User: The target is the bacterial 16S rRNA methyltransferase RsmD: MMRITGGIHRSRKLETPKNDAVRPTSDKVRQALFNMLNSRGLVRDAIVLDAFCGTGALGLEALSQGAEQAIFIDKTKSSIDIVRQNIEILNVGGQSRVLLQDSTKIKQRSDDISQADLVFLDPPYHKGLVEKAVTALQASNWLNEECFFVIETAKDENVILDSLNIIQEKTYGDTKILCAQFS
The starting design is a 64-residue minibinder: MPRWYYDAASDAYYYNEEVREAWRRNGYNSPAHQARQARRRERVRLIRLLEAYYGDDLDAFLAQ

Computed backbone of the complex, before any changes:
């Protein structure tokens, strides 16, 4: 069971894949993450991009905690269907955009979509997808120059990209969260 | 019978056409959006400066 942990939608349940191929044990990590993001003032009024959105938990949590907008991107139709359901559950359609695209090959940003201020990168582990997504998002003008990256990796995974300065690293059980900005 | 609106120009799905039009009218040039972004940028800048000055003790400083 996956729930919003804070903000105006706190305690609301989110739809998850029936097979539980995605583990639903992230509520505590997401809560700790957002405590840290809020302590830095990063969430309120943010333009959020959830680049491998899955169920949309990260972007939806950000909206609940005061983000202005969220852009949800995933390359799989089933994830897009789930995130659309969750947007409807929370009644946040007016703050949401949904893209069926691969963030590592994302198309050029339309000029009526704002650049992102707070970027969540939670791709499948150990495939170099963080680096590819940052490169593609930057090249296609999706990113504010001062955007803040929240990168989720496996505990033993390293992110190597010269354009990123890693500001903070924390391990929560088997998950590692990296906070980064452009150098 | 909810039908999400696909906008070919942005290659994005919106909850409905009214939401898409609201985004077009209230894009990054609207005064309200610009004001929110300016407030956010200043808040983030100020907190970053305080973190650089006080480090991990920021909460302790603010509690005084």
């Amino acid at each position: 069971m996956m729930r919003i942990t804070g903000g105006i939608h706190r305690s609301r349940k989110l739809e998850t894949p029936k097979n539980d191929a995605v583990r639903p044990t992230s509520d505590k990590v997401r809560q700790a993450l957002f405590n840290m993001l809020n302590s830095r003032g990063l969430v309120r009024d943010a333009i959020v991009l959830d680049a491998f959105c899955g169920t949309g938990a990260l972007g939806l949590e950000a909206l609940s905690q005061g983000a202005e907008q969220a852009i949800f991107i995933d390359k799989t139709k089933s994830s897009i269907d789930i995130v659309r359901q969750n947007i409807e559950i929370l009644n946040v359609g007016g703050q949401s955009r949904v893209l069926l695209q691969d963030s590592t090959k994302i198309k050029q940003r339309s000029d009526d979509i704002s650049q992102a201020d707070l970027v969540f990168l939670d791709p499948p582990y150990h495939k170099g997808l963080v680096e590819k997504a940052v490169t593609a998002l930057q090249a296609s003008n999706w990113l504010n120059e001062e955007c803040f990256f929240v990168i989720e990796t496996a505990k033993d995974e390293n992110v190597i990209l010269d354009s990123l300065n890693i500001i903070q690293e924390k391990t929560y059980g088997d998950t590692k969260i990296l906070c980064a900005q452009f150098s | 019978m909810p039908r999400w609106y696909y906008d070919a120009a942005s290659d994005a799905y919106y909850y409905n056409e009214e939401v898409r039009e609201a985004w077009r009218r209230n894009g990054y040039n609207s005064p309200a959006h610009q004001a929110r972004q300016a407030r956010r940028r200043e808040r983030v800048r100020l907190i970053r400066l305080l973190e650089a000055y006080y480090g991990d003790d920021l909460d302790a400083f603010l509690a005084q």
Where does it sit?

Model: Its second strand pairs with the target strand around V98, beside the target helix bearing R84, I87 and E88. Its second helix crosses the target's acidic D45, E68 and D117 and reaches target R40. All structures and binding changes here come from computer predictions, not measurements. Each variant is compared with the baseline, the best design so far, and its replacements carry forward only if it improves on that design.

User: What does Q37→R do in the second helix?

Model: Predicted affinity stays about level. Glutamine only grazes target I47 and D117, whereas arginine rests against I47 and forms a salt bridge with D117. The closer contacts bring no clear benefit.

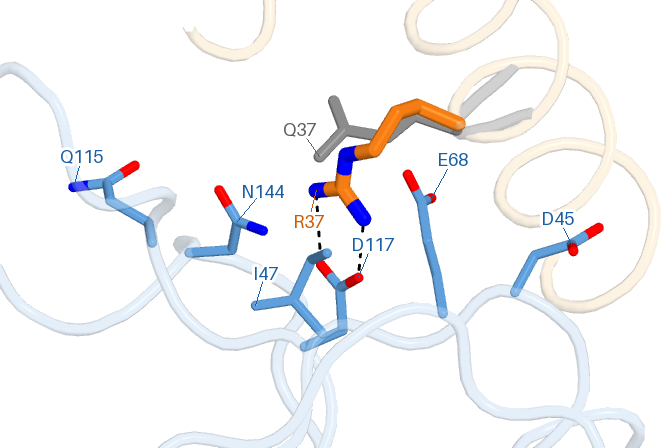
Q37→R near target I47, E68 and D117, with the old side chain gray, the new one orange and target residues blue. Throughout, dashed lines are the polar contacts of just the one model drawn; some don't hold up in repeat predictions, and the text doesn't count them.

User: And E51→A, farther along that helix?

Model: The modelled interaction gets weaker. Glutamate forms a salt bridge with target R40, while the short, uncharged alanine loses touch with the target, which probably explains the cost.

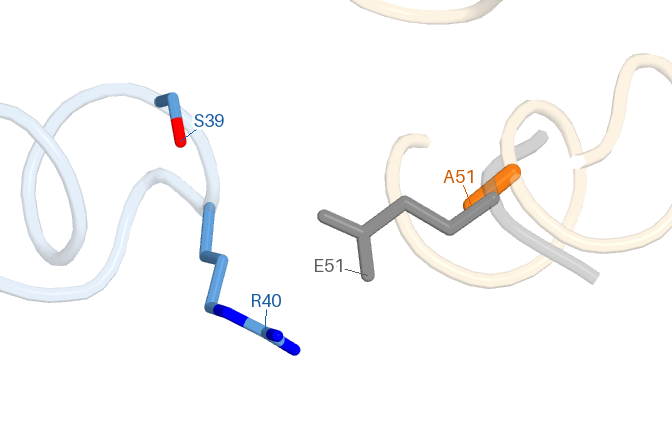
E51→A beside target S39 and R40.

User: What about P2→Y/Y13→I/W23→S/R48→P?

Model: This variant is predicted to bind about as well as the baseline. In the first helix, serine gives up tryptophan's contacts with target Q69 and Q95 but hydrogen-bonds to target R97 and the D112 backbone, possibly compensating. Binder I13 keeps the strand pairing with target V98, a backbone bond that needs no tyrosine. Positions 2 and 48 lose only marginal contacts.

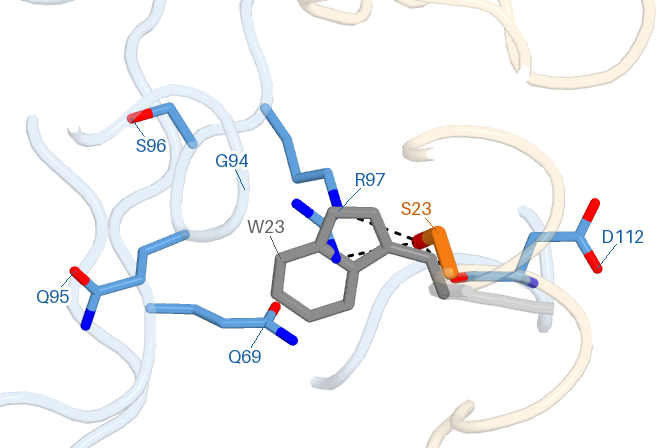
W23→S among target Q69, Q95, R97 and D112.

User: How does W4→Y fare, in the opening loop?

Model: Predicted affinity falls sharply. Tryptophan lies against target R84, I87 and V98 and hydrogen-bonds to E88. Tyrosine engages only R84, so its smaller ring seems unable to cover this partly hydrophobic patch.

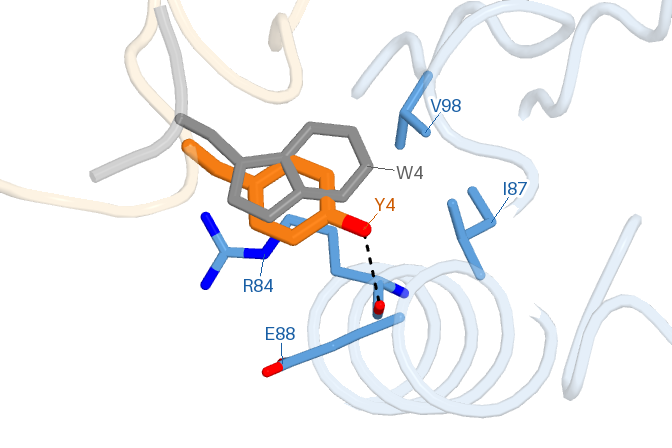
W4→Y with target R84, I87, E88 and V98.

User: What happens with Y28→P, in the loop before the second helix?

Model: Predicted affinity rises, and this variant becomes the baseline. Tyrosine merely brushes target D111 and S114, while proline settles against D112, I113 and S114. Its compact ring may fit this target loop better while also restraining the binder's backbone.

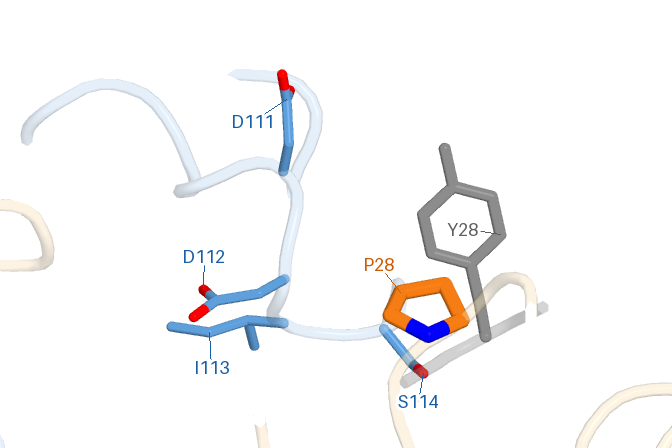
Y28→P beside target D111, D112, I113 and S114.

User: From there, what does W4→Y/P28→K/Q37→K/Q64→T do?

Model: The modelled interaction gets much weaker. Binder Y4 again reaches only target R84. Lysine at 28 trades proline's packing for a hydrogen bond to the target D111 backbone, and brings its positive charge near target R109. Lysine at 37 loses glutamine's contacts with target D45, I47 and E68, while position 64 stays off the interface. W4→Y is costly even alone, but the others may contribute.

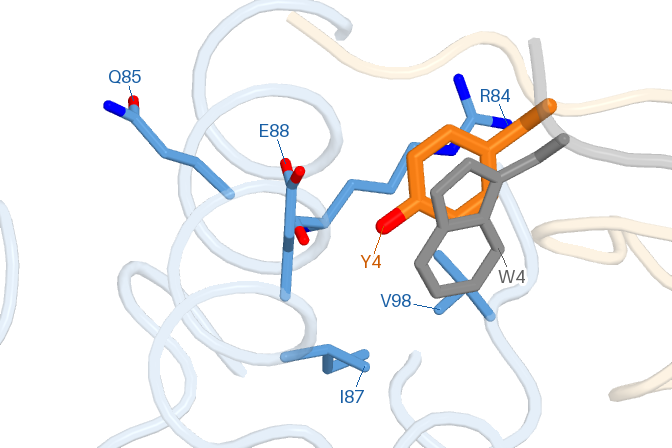
W4→Y near target R84, I87, E88 and V98.

User: And D11→M/V19→I/R36→Y/F61→Y?

Model: It is predicted to bind far worse. On the second strand, methionine still touches target Q101 and K107 but lacks aspartate's hydrogen bond and salt bridge to them. Binder Y36 likewise loses arginine's salt bridge with target E68. Binder I19 adds contact with target G93, and position 61 remains unengaged. The lost polar bonds are plausible causes, though no replacement is isolated.

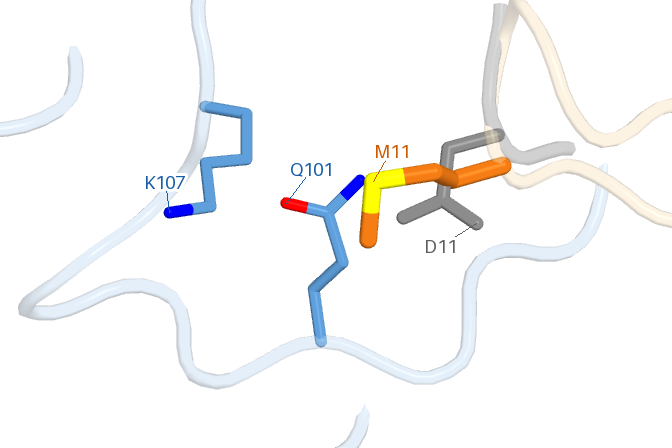
D11→M beside target Q101 and K107.

User: What comes of A8→P/Y14→F/Q37→R/R40→Y?

Model: The modelled interaction gets stronger, so all four join P28 in the baseline. Binder R37 forms salt bridges with target E68 and D117. Binder Y40 preserves arginine's hydrogen bond to the target L42 backbone and its packing against L42, D45, A46 and D117. Binder F14 stays against target R97 without tyrosine's hydrogen bond, and binder P8 makes no lasting contact. Arginine at 37 suits the acidic patch, but it makes little difference alone in the starting design, so the gain belongs to the combination.

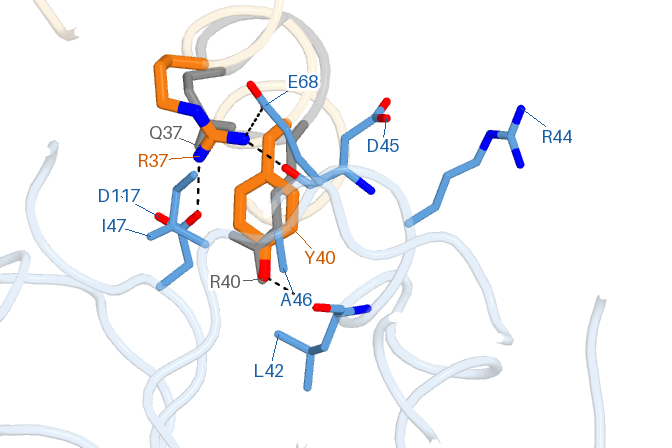
R40→Y/Q37→R among target L42, D45, I47, E68 and D117.

User: How about G27→K, next to the proline at 28?

Model: Predicted affinity falls. Glycine skims target D112, lysine finds no stable partner, and binder R20 now sits near the similarly charged target R97. The loop may need glycine's backbone freedom, though the contacts cannot establish that.

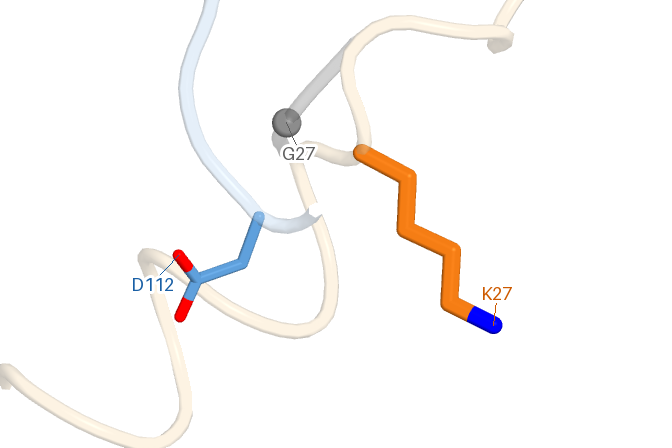
G27→K near target D112.

User: What does D11→G do by itself?

Model: The variant is predicted to bind worse. Without a side chain, position 11 loses its hydrogen bond to target Q101 and its salt bridge with K107. Glycine's flexibility may also loosen the binder's strand.

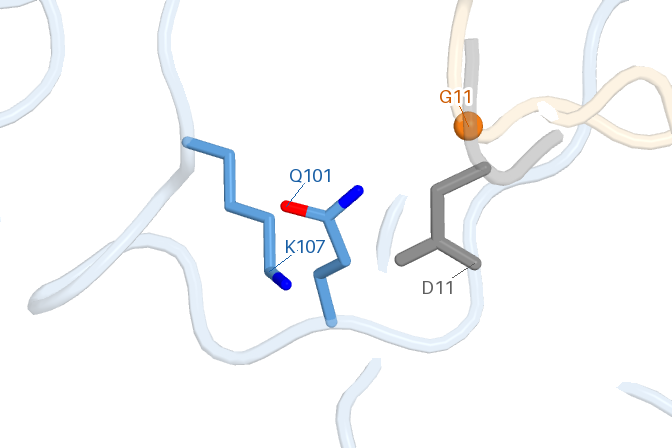
D11→G with target Q101 and K107.

User: And W4→D/D11→Y/R48→E/E51→W?

Model: Predicted affinity falls steeply. Aspartate at 4 forms a salt bridge with target R84 but gives up tryptophan's broad packing. Binder Y11 disengages, binder E48 loses arginine's hydrogen bond to the target E146 backbone, and binder W51 only grazes target S39 and R40. With losses across the interface, the blame cannot be apportioned.

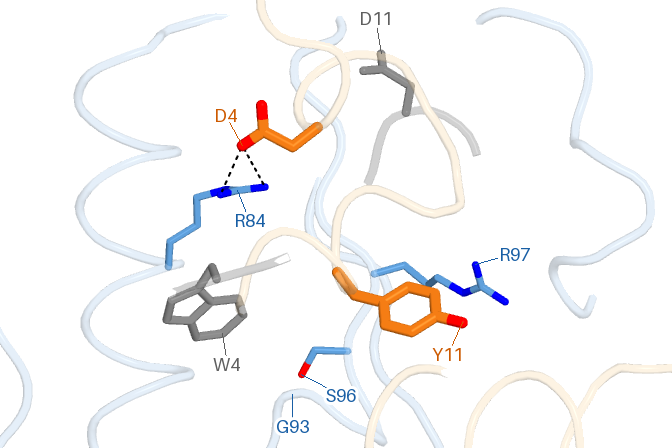
W4→D/D11→Y, with the old binder laid onto the new pose and target R84, G93, S96 and R97 drawn.

User: What about R3→E/D11→Q/R45→Q/E51→R?

Model: The modelled interaction is essentially unchanged. Binder positions 3, 11 and 51 lose their salt bridges with target E88, K107 and R40, respectively. Still, glutamine at 11 lies against K107, and arginine at 51 against target R40 despite their like charges. Binder Q45 gains a hydrogen bond to target E146, and binder R48 a salt bridge with it. These gains and the retained packing may offset the losses.

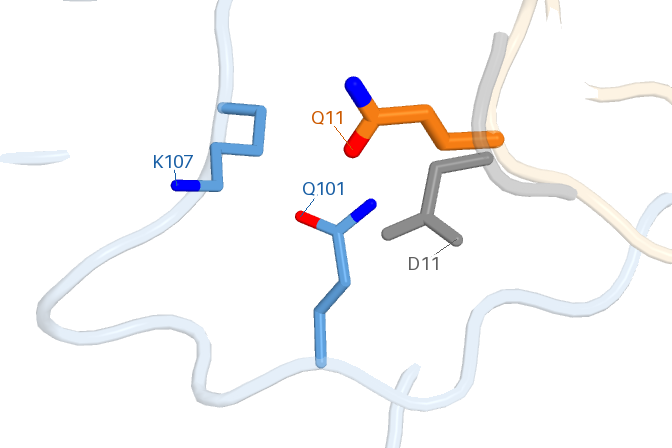
D11→Q beside target Q101 and K107.

User: How does Y15→A fare, just after the second strand?

Model: Predicted affinity holds steady. Alanine keeps tyrosine's contact with target G93 and loses the one with E88, suggesting that the ring contributes little.

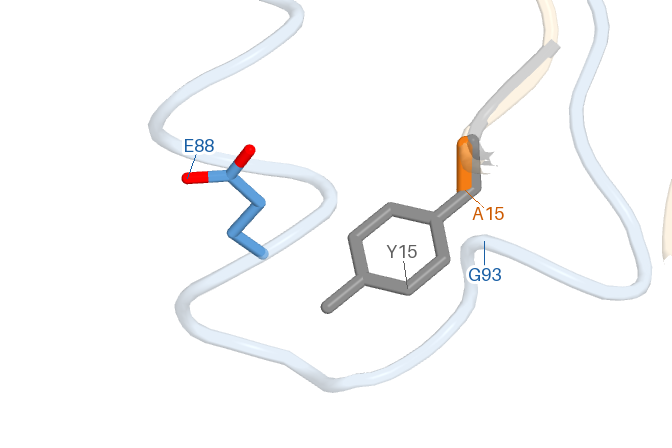
Y15→A near target E88 and G93.

User: What happens with D11→L/Y13→K/F14→Y/R36→K?

Model: This combination is predicted to bind much worse. The binder shifts, and all three replaced strand residues disengage, breaking the backbone pairing with target V98. Binder K36 lacks arginine's salt bridge with target E68, and even the unchanged binder W4 loses target R84, I87 and E88. Disturbing the strand may dislodge its neighbors, but no single cause is isolated.

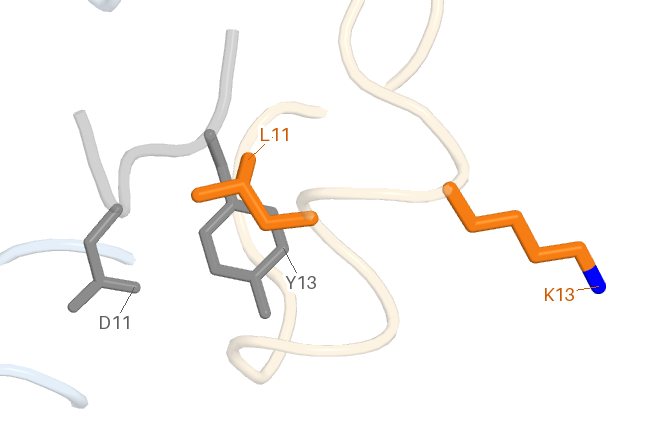
D11→L/Y13→K, with the old binder laid onto the new pose and no target residue near enough to draw.

User: And W4→F/D11→R/A12→F/F14→Y?

Model: The modelled interaction weakens. Phenylalanine at 4 retains tryptophan's packing partners but cannot hydrogen-bond to target E88. Arginine at 11 puts a positive charge beside target K107, where aspartate offers attraction. Binder F12 extends alanine's reach to target I71, I113 and W142, and binder Y14 stays against target R97. The added hydrophobic contact apparently fails to outweigh the other changes.

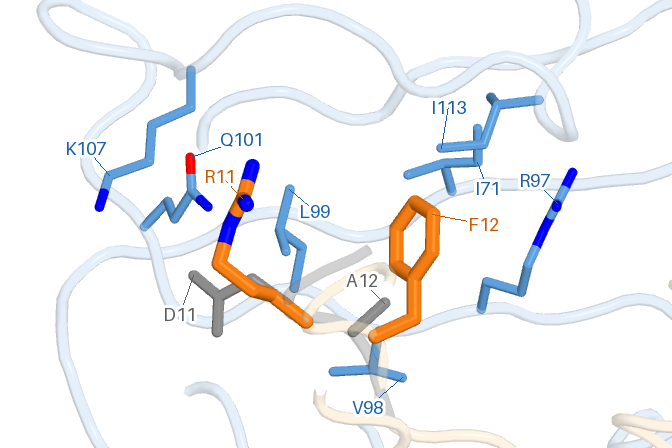
A12→F/D11→R among target I71, R97, L99, K107 and I113.

User: What does S10→D do, in the loop before the second strand?

Model: Predicted affinity hardly moves. Serine makes only faint contacts, whereas aspartate hydrogen-bonds to target S110 and, through its backbone, to Q101. Meanwhile, binder D11 loses its hydrogen bond to target Q101 and its packing against K107, so this looks like an even exchange.

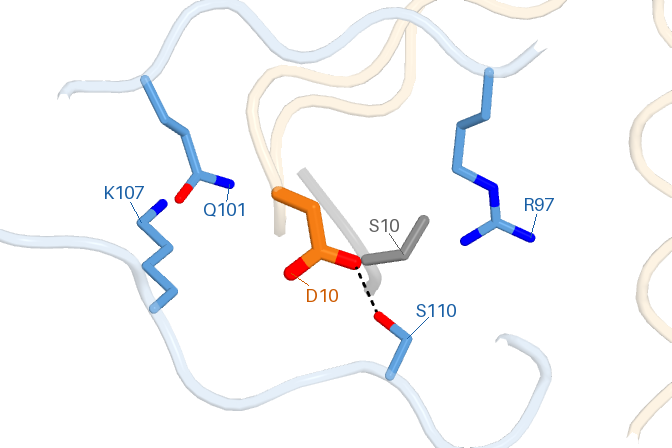
S10→D with target R97, Q101, K107 and S110.

User: Which design comes out best overall?

Model: The one carrying A8→P/Y14→F/Y28→P/Q37→R/R40→Y, which is predicted to bind better than the start and has a confidently modelled interface: MPRWYYDPASDAYFYNEEVREAWRRNGPNSPAHQARRARYRERVRLIRLLEAYYGDDLDAFLAQ

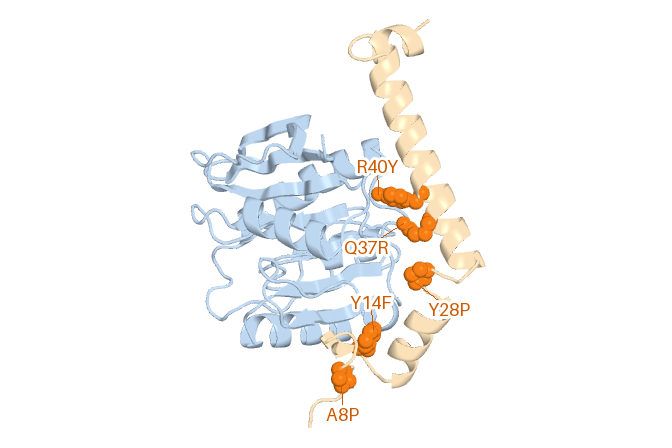
The final complex, with the target pale blue, the binder pale orange and side chains that differ from the start as orange spheres.

User: What does this target want from a binder?

Model: The predictions favor tryptophan at binder position 4, covering target R84, I87 and V98 while hydrogen-bonding to E88. They also favor a strand paired with target V98, aspartate at 11 facing target Q101 and K107, and glycine and proline at 27 and 28 beside the target's D112 loop. Along the second helix, the favored set has arginines at 36 and 37 facing the acidic patch, with tyrosine at 40, though that support comes from combined replacements. At 51, glutamate facing target R40 is preferred to alanine.

Position 15 tolerates alanine, and binder I13, S23, Q11 and R51 are tolerated in particular combinations, so not every ring or salt bridge is essential. The predictions argue against smaller residues at 4, glycine at 11, lysine at 27 and combinations that break the strand pairing.